Engineer: The surface in question is a broad, strand-rich face of the target, a FAS1-like dehydratase domain-containing protein, flanked by a helix and a few loops. The binder is a 94-residue minibinder that lies across it.

Target sequence: MIQNAIGQKSAPHSIDIEKGAIIKFAQAIEDDNPVYNDEQAARESRYGGLIAPPTFLRSVGVDRPEYPFDMPFTRLLDGGSDWEYFHPIRAGDRITAVAEIADINERTGRMGLMIITSIVVTYRNQFDQVAATQTSTSIRY

Starting binder: GERLKYHVPPLTLKNEEHKKEVKKVVKENGGKVIGYKDYPYDPNLEIMYIAIGDPNEEKNKKEYKELKKKLKKVYEKYGMPLLFSLKDLIKKLE

Predicted complex (target, then binder):
């Protein structure tokens, strides 16, 4: 029954990757690699321009898939996320994120029913290349 | 581009002293702090998000084990369980 949620996708969420956002993020995570904050150094690098740190896309919002049933649970535990990058994220890119329910299971424990959901987010650039994916898992109870 | 894999586990923080010790252990053991969020069900708690190399890759397993071991000591000092993986979270609720 809850397995019918598998394959549900979010609406696409698109954002333009701005150099100012990259610079601010790199500062916040204390990464002063010049390819993230110095346009001249980045231009002279193998990347040919400013790029985002690999962890940058976590800061970009993504819409959630709709569940085809009611989820009345009030507590959520974050099970972490696994990230894979295939292409650098460049200043000036337009990134479109789509989230998909990849797995959903229910279990019964000492605190009652829990729902364990895995979501895959695919981040595509303006050339329709998959630049990154993340798989996150959460527990509702 | 070069293929890169990493893992982002959340770390629940009890207070500012705990946060400082956790941050130090993370930075000294191959992790990078990449963000914070308020804990949604207790305003006295905060969540730290870190990035580490994918623990499923053989090259990262030793560093992951050492990080987890040192974090466990800090969490025990503050009277908190270390819930570092999905497996740990499921075990807590079962």
């Amino acid at each position: 029954m809850i397995q019918n949620a598998i394959g549900q996708k979010s609406a696409p969420h698109s954002i333009d990757i701005e150099k100012g956002a990259i610079i601010k993020f790199a500062q916040a995570i204390e990464d002063d690699n010049p390819v993230y904050n110095d346009e001249q150094a980045a231009r002279e690098s193998r990347y040919g321009g400013l790029i985002a740190p690999p962890t940058f896309l976590r800061s970009v919002g993504v819409d959630r898939p709709e569940y085809p049933f009611d989820m009345p649970f009030t507590r959520l535990l974050d099970g972490g996320s696994d990230w894979e990058y295939f292409h650098p994220i460049r200043a000036g890119d337009r990134i479109t994120a789509v989230a998909e329910i990849a797995d959903i299971n229910e279990r019964t424990g000492r605190m009652g029913l829990m729902i364990i959901t895995s979501i895959v987010v695919t981040y595509r650039n303006q050339f329709d290349q998959v630049a990154a994916t993340q798989t996150s898992t959460s527990i509702r109870y | 581009g070069e293929r890169l894999k990493y893992h982002v586990p959340p770390l629940t923080l009890k207070n500012e002293e705990h946060k400082k010790e956790v941050k130090k252990v993370v930075k000294e053991n191959g992790g990078k702090v990449i963000g914070y969020k308020d804990y949604p069900y207790d305003p006295n708690l905060e969540i730290m998000y870190i990035a580490i190399g994918d623990p499923n890759e053989e090259k990262n397993k030793k560093e992951y084990k050492e990080l987890k071991k040192k974090l466990k000591k800090v969490y025990e000092k503050y009277g908190m369980p270390l819930l570092f993986s999905l497996k740990d979270l499921i075990k807590k609720l079962e």

What does the binder meet there?

Analyst: Three kinds of ground. The target's strand from Thr74 to Tyr85 offers its backbone, and the binder's first strand, around Tyr6 and Val8, pairs with it at Trp83 and Ser81. Next to that is a greasy patch, target Leu77, Met114, Ile116, Ile139 and Tyr141, covered by the binder's last helix through Leu86, Ile90 and Leu93. Around the edge sit acidic residues, target Glu30, Asp31, Asp82 and Glu84, several of them facing binder lysines or arginines. Structures and outcomes alike are computed, not measured: each effect comes from comparing how a structure prediction model rates the two interfaces.

Engineer: Start with the first strand. Is binding to the target enhanced by the Lys5Met, Tyr6Phe variant?

Analyst: No, it is predicted to be greatly diminished, and the parent stays. In the parent, Lys5 lies along target Glu84, while Tyr6 rests among Pro54, Thr55, Trp83 and Tyr85 and hydrogen-bonds to the backbone of Pro54. The model finds no trustworthy placement for the variant, so there are no new contacts to read. Methionine cannot offer Glu84 a positive charge, which may contribute, but the two mutations are not separated.

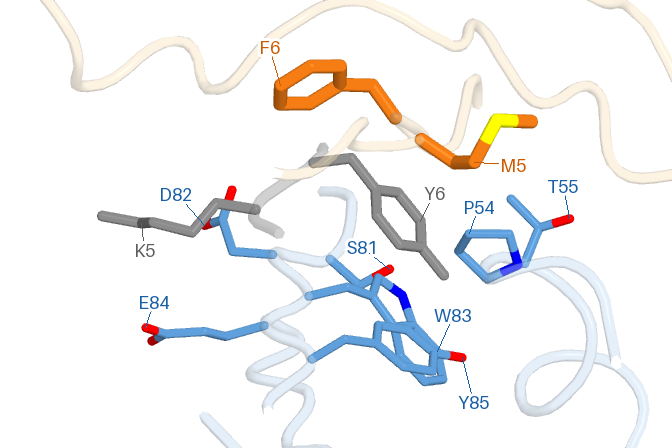
Close-up of Tyr6Phe and Lys5Met laid onto the earlier design's pose, with target residues Pro54, Thr55, Ser81, Asp82, Trp83, Glu84 and Tyr85 in blue, the old side chains gray and the new ones orange. Each close-up shows one of several predicted models, with close polar atoms joined by dashes; some don't hold up in repeat predictions, and the text doesn't count them.

Engineer: Does Lys27Tyr with Leu93Ile, on the first and last helices, render the binder less effective at binding the target?

Analyst: No; it is predicted to be equally effective, and the parent stays. Lys27 gives up its salt bridge with target Glu30, and Tyr27 hydrogen-bonds to the backbone of Ile29 instead. Ile93 keeps Leu77, Met114 and Tyr141 but loses Ile139 and the backbone pairing with Arg110; neighboring Lys92 loses its own bond to Arg110. Isoleucine is about as greasy as leucine, which probably helps it hold most of the patch.

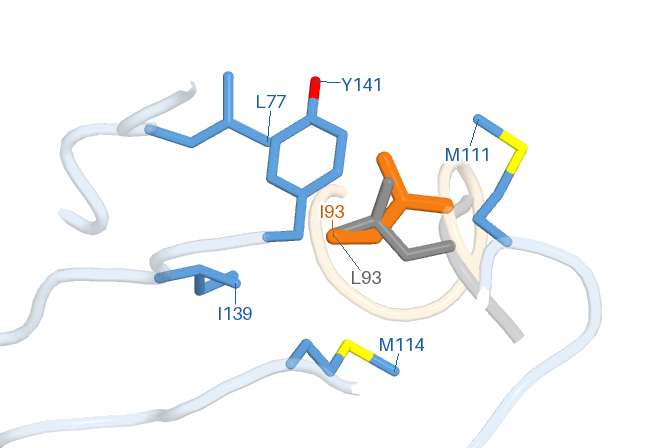
Close-up of Leu93Ile with target residues Leu77, Met111, Met114, Ile139 and Tyr141.

Engineer: Evaluate how Tyr6Phe with Glu94Gly, the second at the binder's tail, affects this binder compared with the parent.

Analyst: It probably underperforms the parent by a wide margin, according to the model, so the parent stays. Glu94 forms a salt bridge with target Arg107, and its backbone bonds to Arg110. Glycine has no side chain to carry that charge. Again the variant has no reliable predicted placement, so the contacts cannot say which mutation matters more. Tyr6Phe has now appeared in two such failures, each time with a partner.

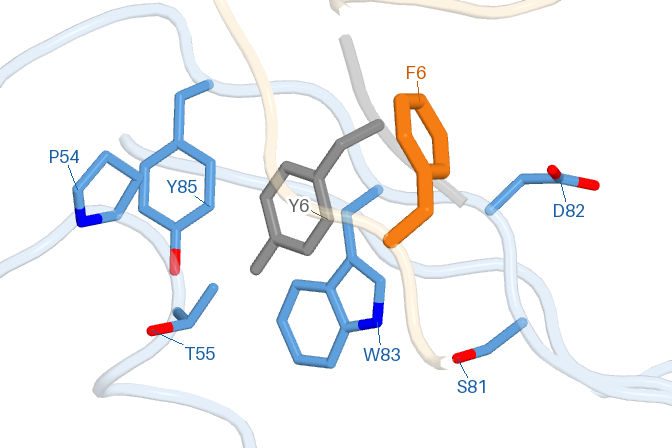
Close-up of Tyr6Phe laid onto the earlier design's pose, with target residues Pro54, Thr55, Ser81, Asp82, Trp83 and Tyr85.

Engineer: Evaluate Leu4Glu with Asn56Lys, both in loops: better binder, worse binder, or equivalent?

Analyst: Better binder, by prediction, and it becomes the parent. Glu4 loses Leu4's contact with target Pro54 but keeps the backbone pairing with Tyr85. Asn56 has no steady partner, whereas Lys56 forms a salt bridge with Asp82. Tyr49 also gains a hydrogen bond to Asp78. A positive charge suits this acidic spot, so Lys56 is the likelier source of the gain, though the pair is not tested apart.

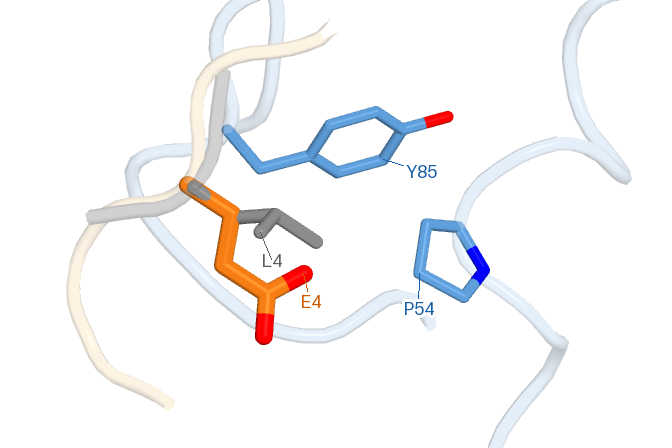
Close-up of Leu4Glu with target residues Pro54 and Tyr85.

Engineer: From that new parent, is binding to the target enhanced by the Glu4Lys, Ile34Val, Leu93Ile variant?

Analyst: No, it is expected to be essentially unaltered, and the parent stays. Lys4 keeps the backbone pairing with target Tyr85, as Glu4 does. On the second strand, Val34 still touches Thr55 but no longer reaches Ile29, plausibly because it is smaller. Ile93 again loses Ile139 and the pairing with Arg110. Elsewhere, Arg3 drops its salt bridge with Glu84 and its contact with Phe86, while binder Glu2 gains a salt bridge with target Arg46.

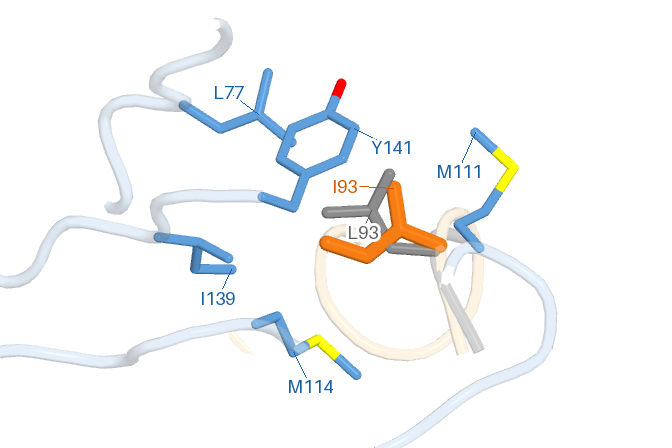
Close-up of Leu93Ile with target residues Leu77, Met111, Met114, Ile139 and Tyr141.

Engineer: Does Lys5Arg, Ile90Arg, Glu94Gln render the binder less effective at binding the target?

Analyst: No; the model has it equally effective, and the parent stays. Arg5 still lies along target Glu84 and adds a salt bridge to it. Ile90, which sits against Arg107 and Ile116, becomes an arginine with no steady contact. Gln94 keeps the backbone bond to Arg110 but, being neutral, cannot keep the salt bridge with Arg107. The gain at position 5 may offset the losses at the helix end, but this is only an inference from a mixed set.

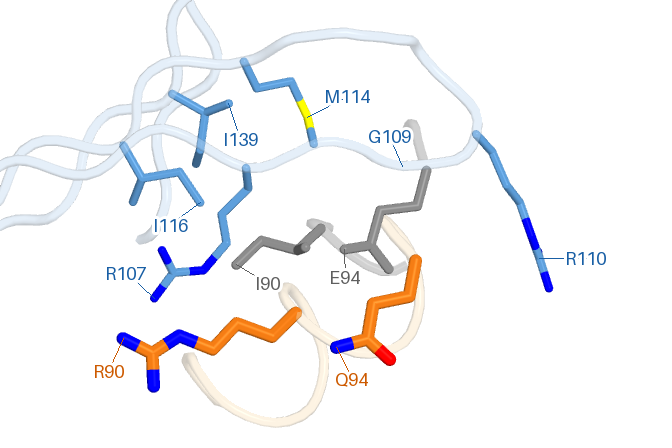
Close-up of Glu94Gln and Ile90Arg with target residues Arg107, Gly109, Arg110, Met114, Ile116 and Ile139.

Engineer: Evaluate how Tyr49Leu, on the third strand, with Lys56Glu affects this binder compared with the parent.

Analyst: It probably underperforms the parent, by prediction, and the parent stays. Tyr49 lies against target Arg58 and hydrogen-bonds to Asp78; Leu49 has only a glancing touch on both. Glu56 loses the salt bridge with Asp82, as expected when acid replaces base beside an acid. New contacts from Lys37 to Asp78 and from Tyr41 to the backbone of Thr74 do not make up the difference. The two mutations share the blame.

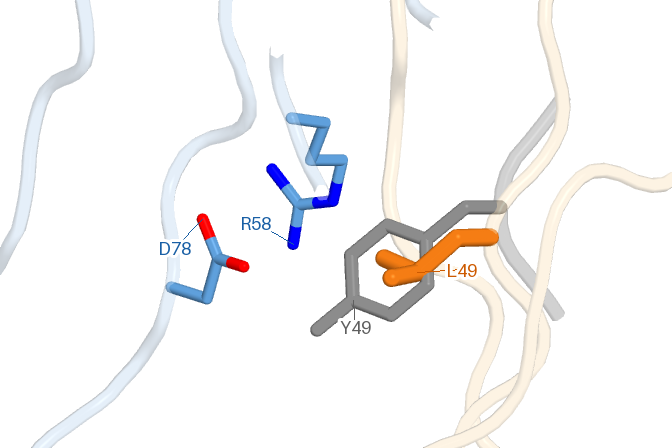
Close-up of Tyr49Leu with target residues Arg58 and Asp78.

Engineer: Evaluate Lys5Arg, Tyr41Glu, Leu93Met: better binder, worse binder, or equivalent?

Analyst: Equivalent, as predicted, so the parent stays. Arg5 again adds a salt bridge with target Glu84. In its loop, Glu41 still lies against Arg75 but loses Tyr41's hydrogen bond to the backbone of Leu76. Met93 exchanges Ile139 for Met111 and keeps both its other greasy neighbors and the backbone pairing with Arg110. Methionine is long and greasy, which plausibly suits this patch.

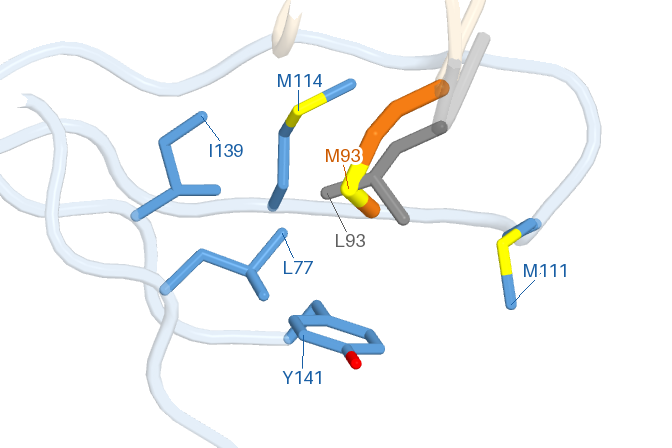
Close-up of Leu93Met with target residues Leu77, Met111, Met114, Ile139 and Tyr141.

Engineer: Is binding to the target enhanced by the Arg3Phe, Val8Ile, Leu86Tyr variant?

Analyst: No, it is predicted to be diminished, and the parent stays. Phe3 still touches target Glu84 but, without a charge, loses the salt bridge, and it leaves Phe86. Ile8 keeps its backbone pairing with Ser81 and its contact with Trp83, and adds Arg58. Tyr86 pairs with the backbone of Gly79 but leaves Ile139, and nearby Leu93 loses Leu77 and Tyr141. The weakened greasy patch may be part of the cause; the contacts do not isolate one mutation.

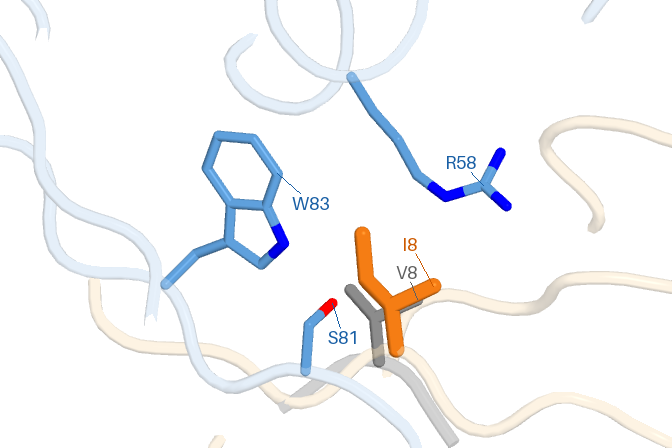
Close-up of Val8Ile with target residues Arg58, Ser81 and Trp83.

Engineer: Does Arg3Tyr, Pro10Leu, Lys23Phe render the binder less effective at binding the target?

Analyst: Yes, far less effective by prediction, and the parent stays. Tyr3 and Leu10 hold no steady contact, where Arg3 has target Glu84 and Phe86 and Pro10 has Asp78. On the first helix, Phe23 cannot form Lys23's salt bridge with Glu30. The first strand is disturbed too: Glu4 loses its backbone pairing with Tyr85, and Lys5 takes over the pairing with Trp83 that belongs to Tyr6. That disruption probably accounts for much of the drop, but not for which mutation starts it.

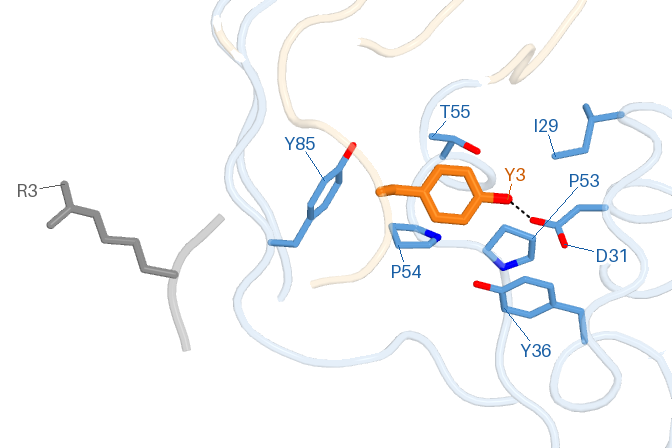
Close-up of Arg3Tyr, the old binder laid onto the new pose, with target residues Ile29, Asp31, Tyr36, Pro53, Pro54, Thr55 and Tyr85.

Engineer: Evaluate how Arg3Tyr with Lys92Phe, the second on the last helix, affects this binder compared with the parent.

Analyst: It probably matches the parent, in the model's view, and the parent stays. Here Tyr3 touches target Glu84 and Phe86 and hydrogen-bonds to Glu84, a polar substitute for the salt bridge. Phe92 keeps the bond to Arg110, since that bond comes from the binder's backbone. Tyr49 loses its bond to Asp78, and Leu89 gains Leu77. So Arg3Tyr alone is unlikely to explain the previous drop.

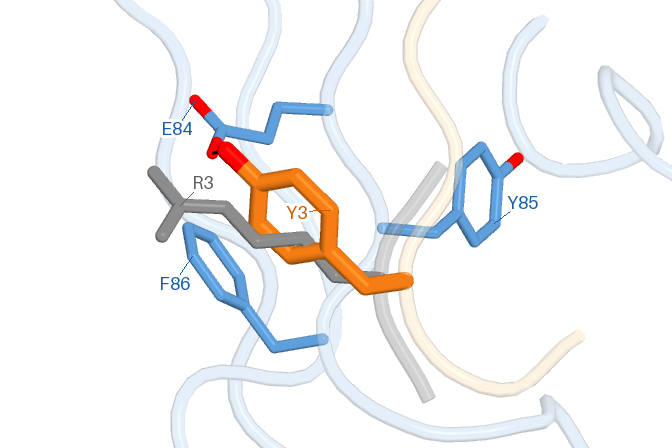
Close-up of Arg3Tyr with target residues Glu84, Tyr85 and Phe86.

Engineer: Evaluate Glu4Leu, Tyr6Leu, Pro9Gln: better binder, worse binder, or equivalent?

Analyst: Better binder, by prediction, and it becomes the parent. Leu4 regains target Pro54, adds Tyr85 and keeps the backbone pairing there. Leu6 gives up Pro54 but keeps Tyr85 and the backbone pairing with Trp83. Pro9 only grazes Gly80, and Gln9 has no steady contact. Pro10 gains Gly80 and Leu89 gains Leu77, while Tyr49 loses its bond to Asp78. A greasy Leu4 beside proline and tyrosine is a plausible contributor, but three mutations arrive together.

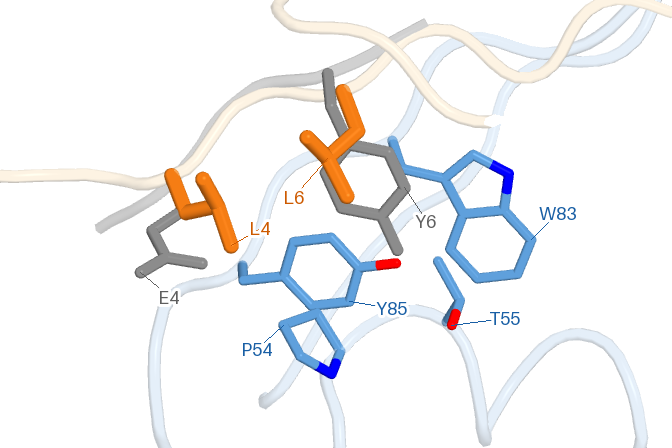
Close-up of Tyr6Leu and Glu4Leu with target residues Pro54, Thr55, Trp83 and Tyr85.

Engineer: On this newer parent, is binding to the target enhanced by the Tyr49Phe, Leu86Ile variant?

Analyst: No, it is predicted to be essentially unaltered, and the parent stays. Phe49 lies against target Arg58 just as Tyr49 does, so the aromatic ring appears to be enough here. Ile86 keeps Thr137 and Ile139 and loses only Ile116.

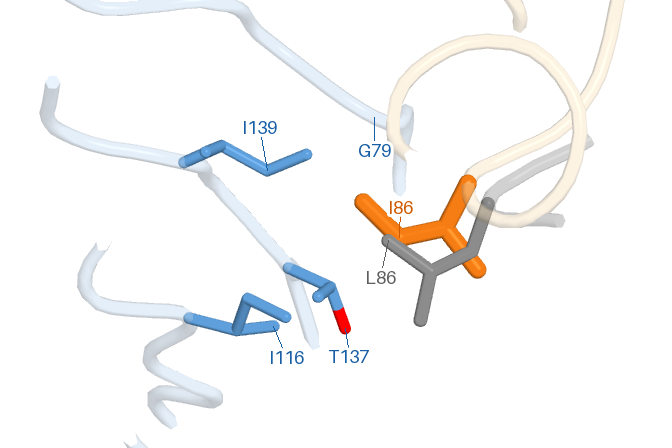
Close-up of Leu86Ile with target residues Gly79, Ile116, Thr137 and Ile139.

Engineer: Does Leu6Tyr with Lys92Phe render the binder less effective at binding the target?

Analyst: No; equally effective, by prediction, and the parent stays. Tyr6 recovers Pro54, Thr55 and Trp83 on the target, along with the hydrogen bond to the backbone of Pro54, but leaves Tyr85. The backbone pairing with Trp83 holds either way. Phe92 loses the bond to Arg110 and only brushes Leu77. Leucine and tyrosine therefore look interchangeable at position 6, as far as a paired test can show.

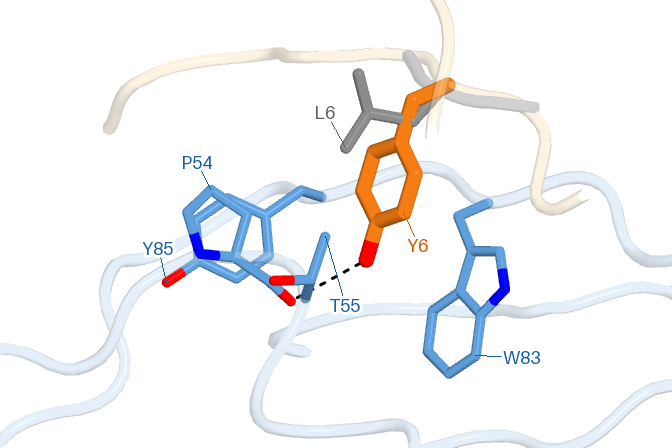
Close-up of Leu6Tyr with target residues Pro54, Thr55, Trp83 and Tyr85.

Engineer: Evaluate how Tyr39Glu, Tyr49Glu, Ile90Lys affects this binder compared with the parent.

Analyst: It probably underperforms the parent by a wide margin, according to the model, and the parent stays. Glu49 does gain a salt bridge with target Arg58, and Glu39, like Tyr39, has only slight contact. Lys90 loses Ile90's hold on Arg107 and Ile116. The whole binder shifts, and Arg3 and Leu4 lose their partners Glu84, Phe86 and Tyr85. Ile90Arg is tolerated in another combination, so a charge at 90 may not be the whole story; the contacts leave the trigger open.

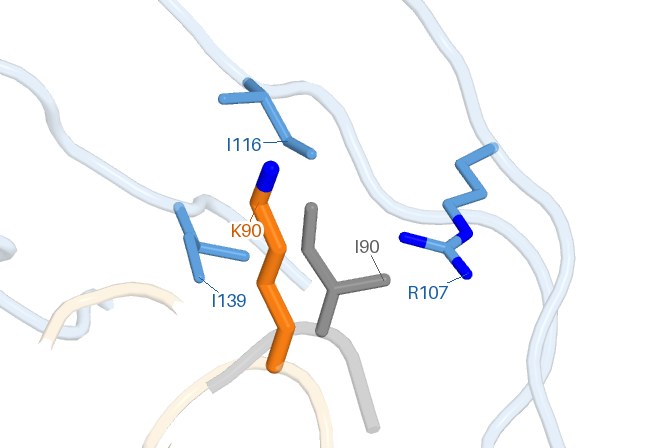
Close-up of Ile90Lys with target residues Arg107, Ile116 and Ile139.

Engineer: Evaluate Lys5Arg with Ile34Leu: better binder, worse binder, or equivalent?

Analyst: Equivalent, as predicted, and the parent stays. Arg5 once more adds the salt bridge with target Glu84, without a visible benefit overall. Leu34 keeps Thr55 but loses Ile29, and Leu89 loses Leu77. Those small losses may cancel the added charge pair.

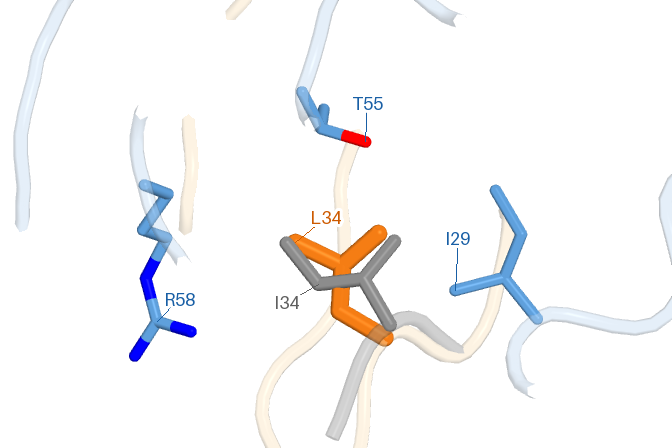
Close-up of Ile34Leu with target residues Ile29, Thr55 and Arg58.

Engineer: Which design finishes on top, then?

Analyst: The Glu4Leu, Tyr6Leu, Pro9Gln variant, which is predicted to bind better than the starting design. Position 4 is back to its original leucine, so the net changes are Tyr6Leu, Pro9Gln and Asn56Lys.

Final binder: GERLKLHVQPLTLKNEEHKKEVKKVVKENGGKVIGYKDYPYDPNLEIMYIAIGDPKEEKNKKEYKELKKKLKKVYEKYGMPLLFSLKDLIKKLE

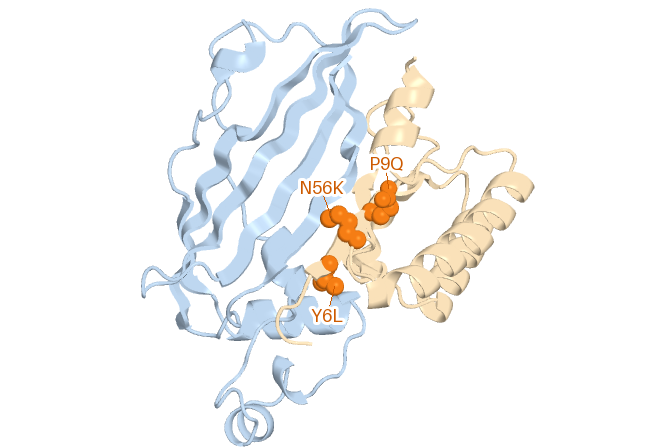
The whole final complex, target pale blue and binder pale orange, with the side chains that differ from the start as orange spheres.

Engineer: What does this target want from a binder?

Analyst: The predictions favor a first strand that keeps its backbone pairing with target Ser81, Trp83 and Tyr85. With that in place, position 4 accepts leucine, glutamate or lysine, and position 6 accepts leucine or tyrosine. Phenylalanine at 6 appears only in variants that fail badly, always with a partner, so it is a risk without a clear explanation.

The acidic rim favors positive or polar partners: lysine or arginine at 5, arginine or tyrosine at 3, and lysine at 56 near Asp82. Glutamate at 56 is best avoided, though it is tested only alongside Tyr49Leu. Position 49 favors an aromatic ring over Arg58; leucine and glutamate there both occur in losing combinations.

The greasy patch favors aliphatic side chains on the last helix: leucine or isoleucine at 86, and leucine, isoleucine or methionine at 93. Isoleucine at 90 is the safer choice, since arginine is tolerated once and lysine sits in a variant that fails badly. Positions 34 and 92 are forgiving. Replacing Pro10 and Lys23 together with Arg3 is predicted to be costly, and since Arg3Tyr is tolerated elsewhere, suspicion falls on the first two, without proof of which.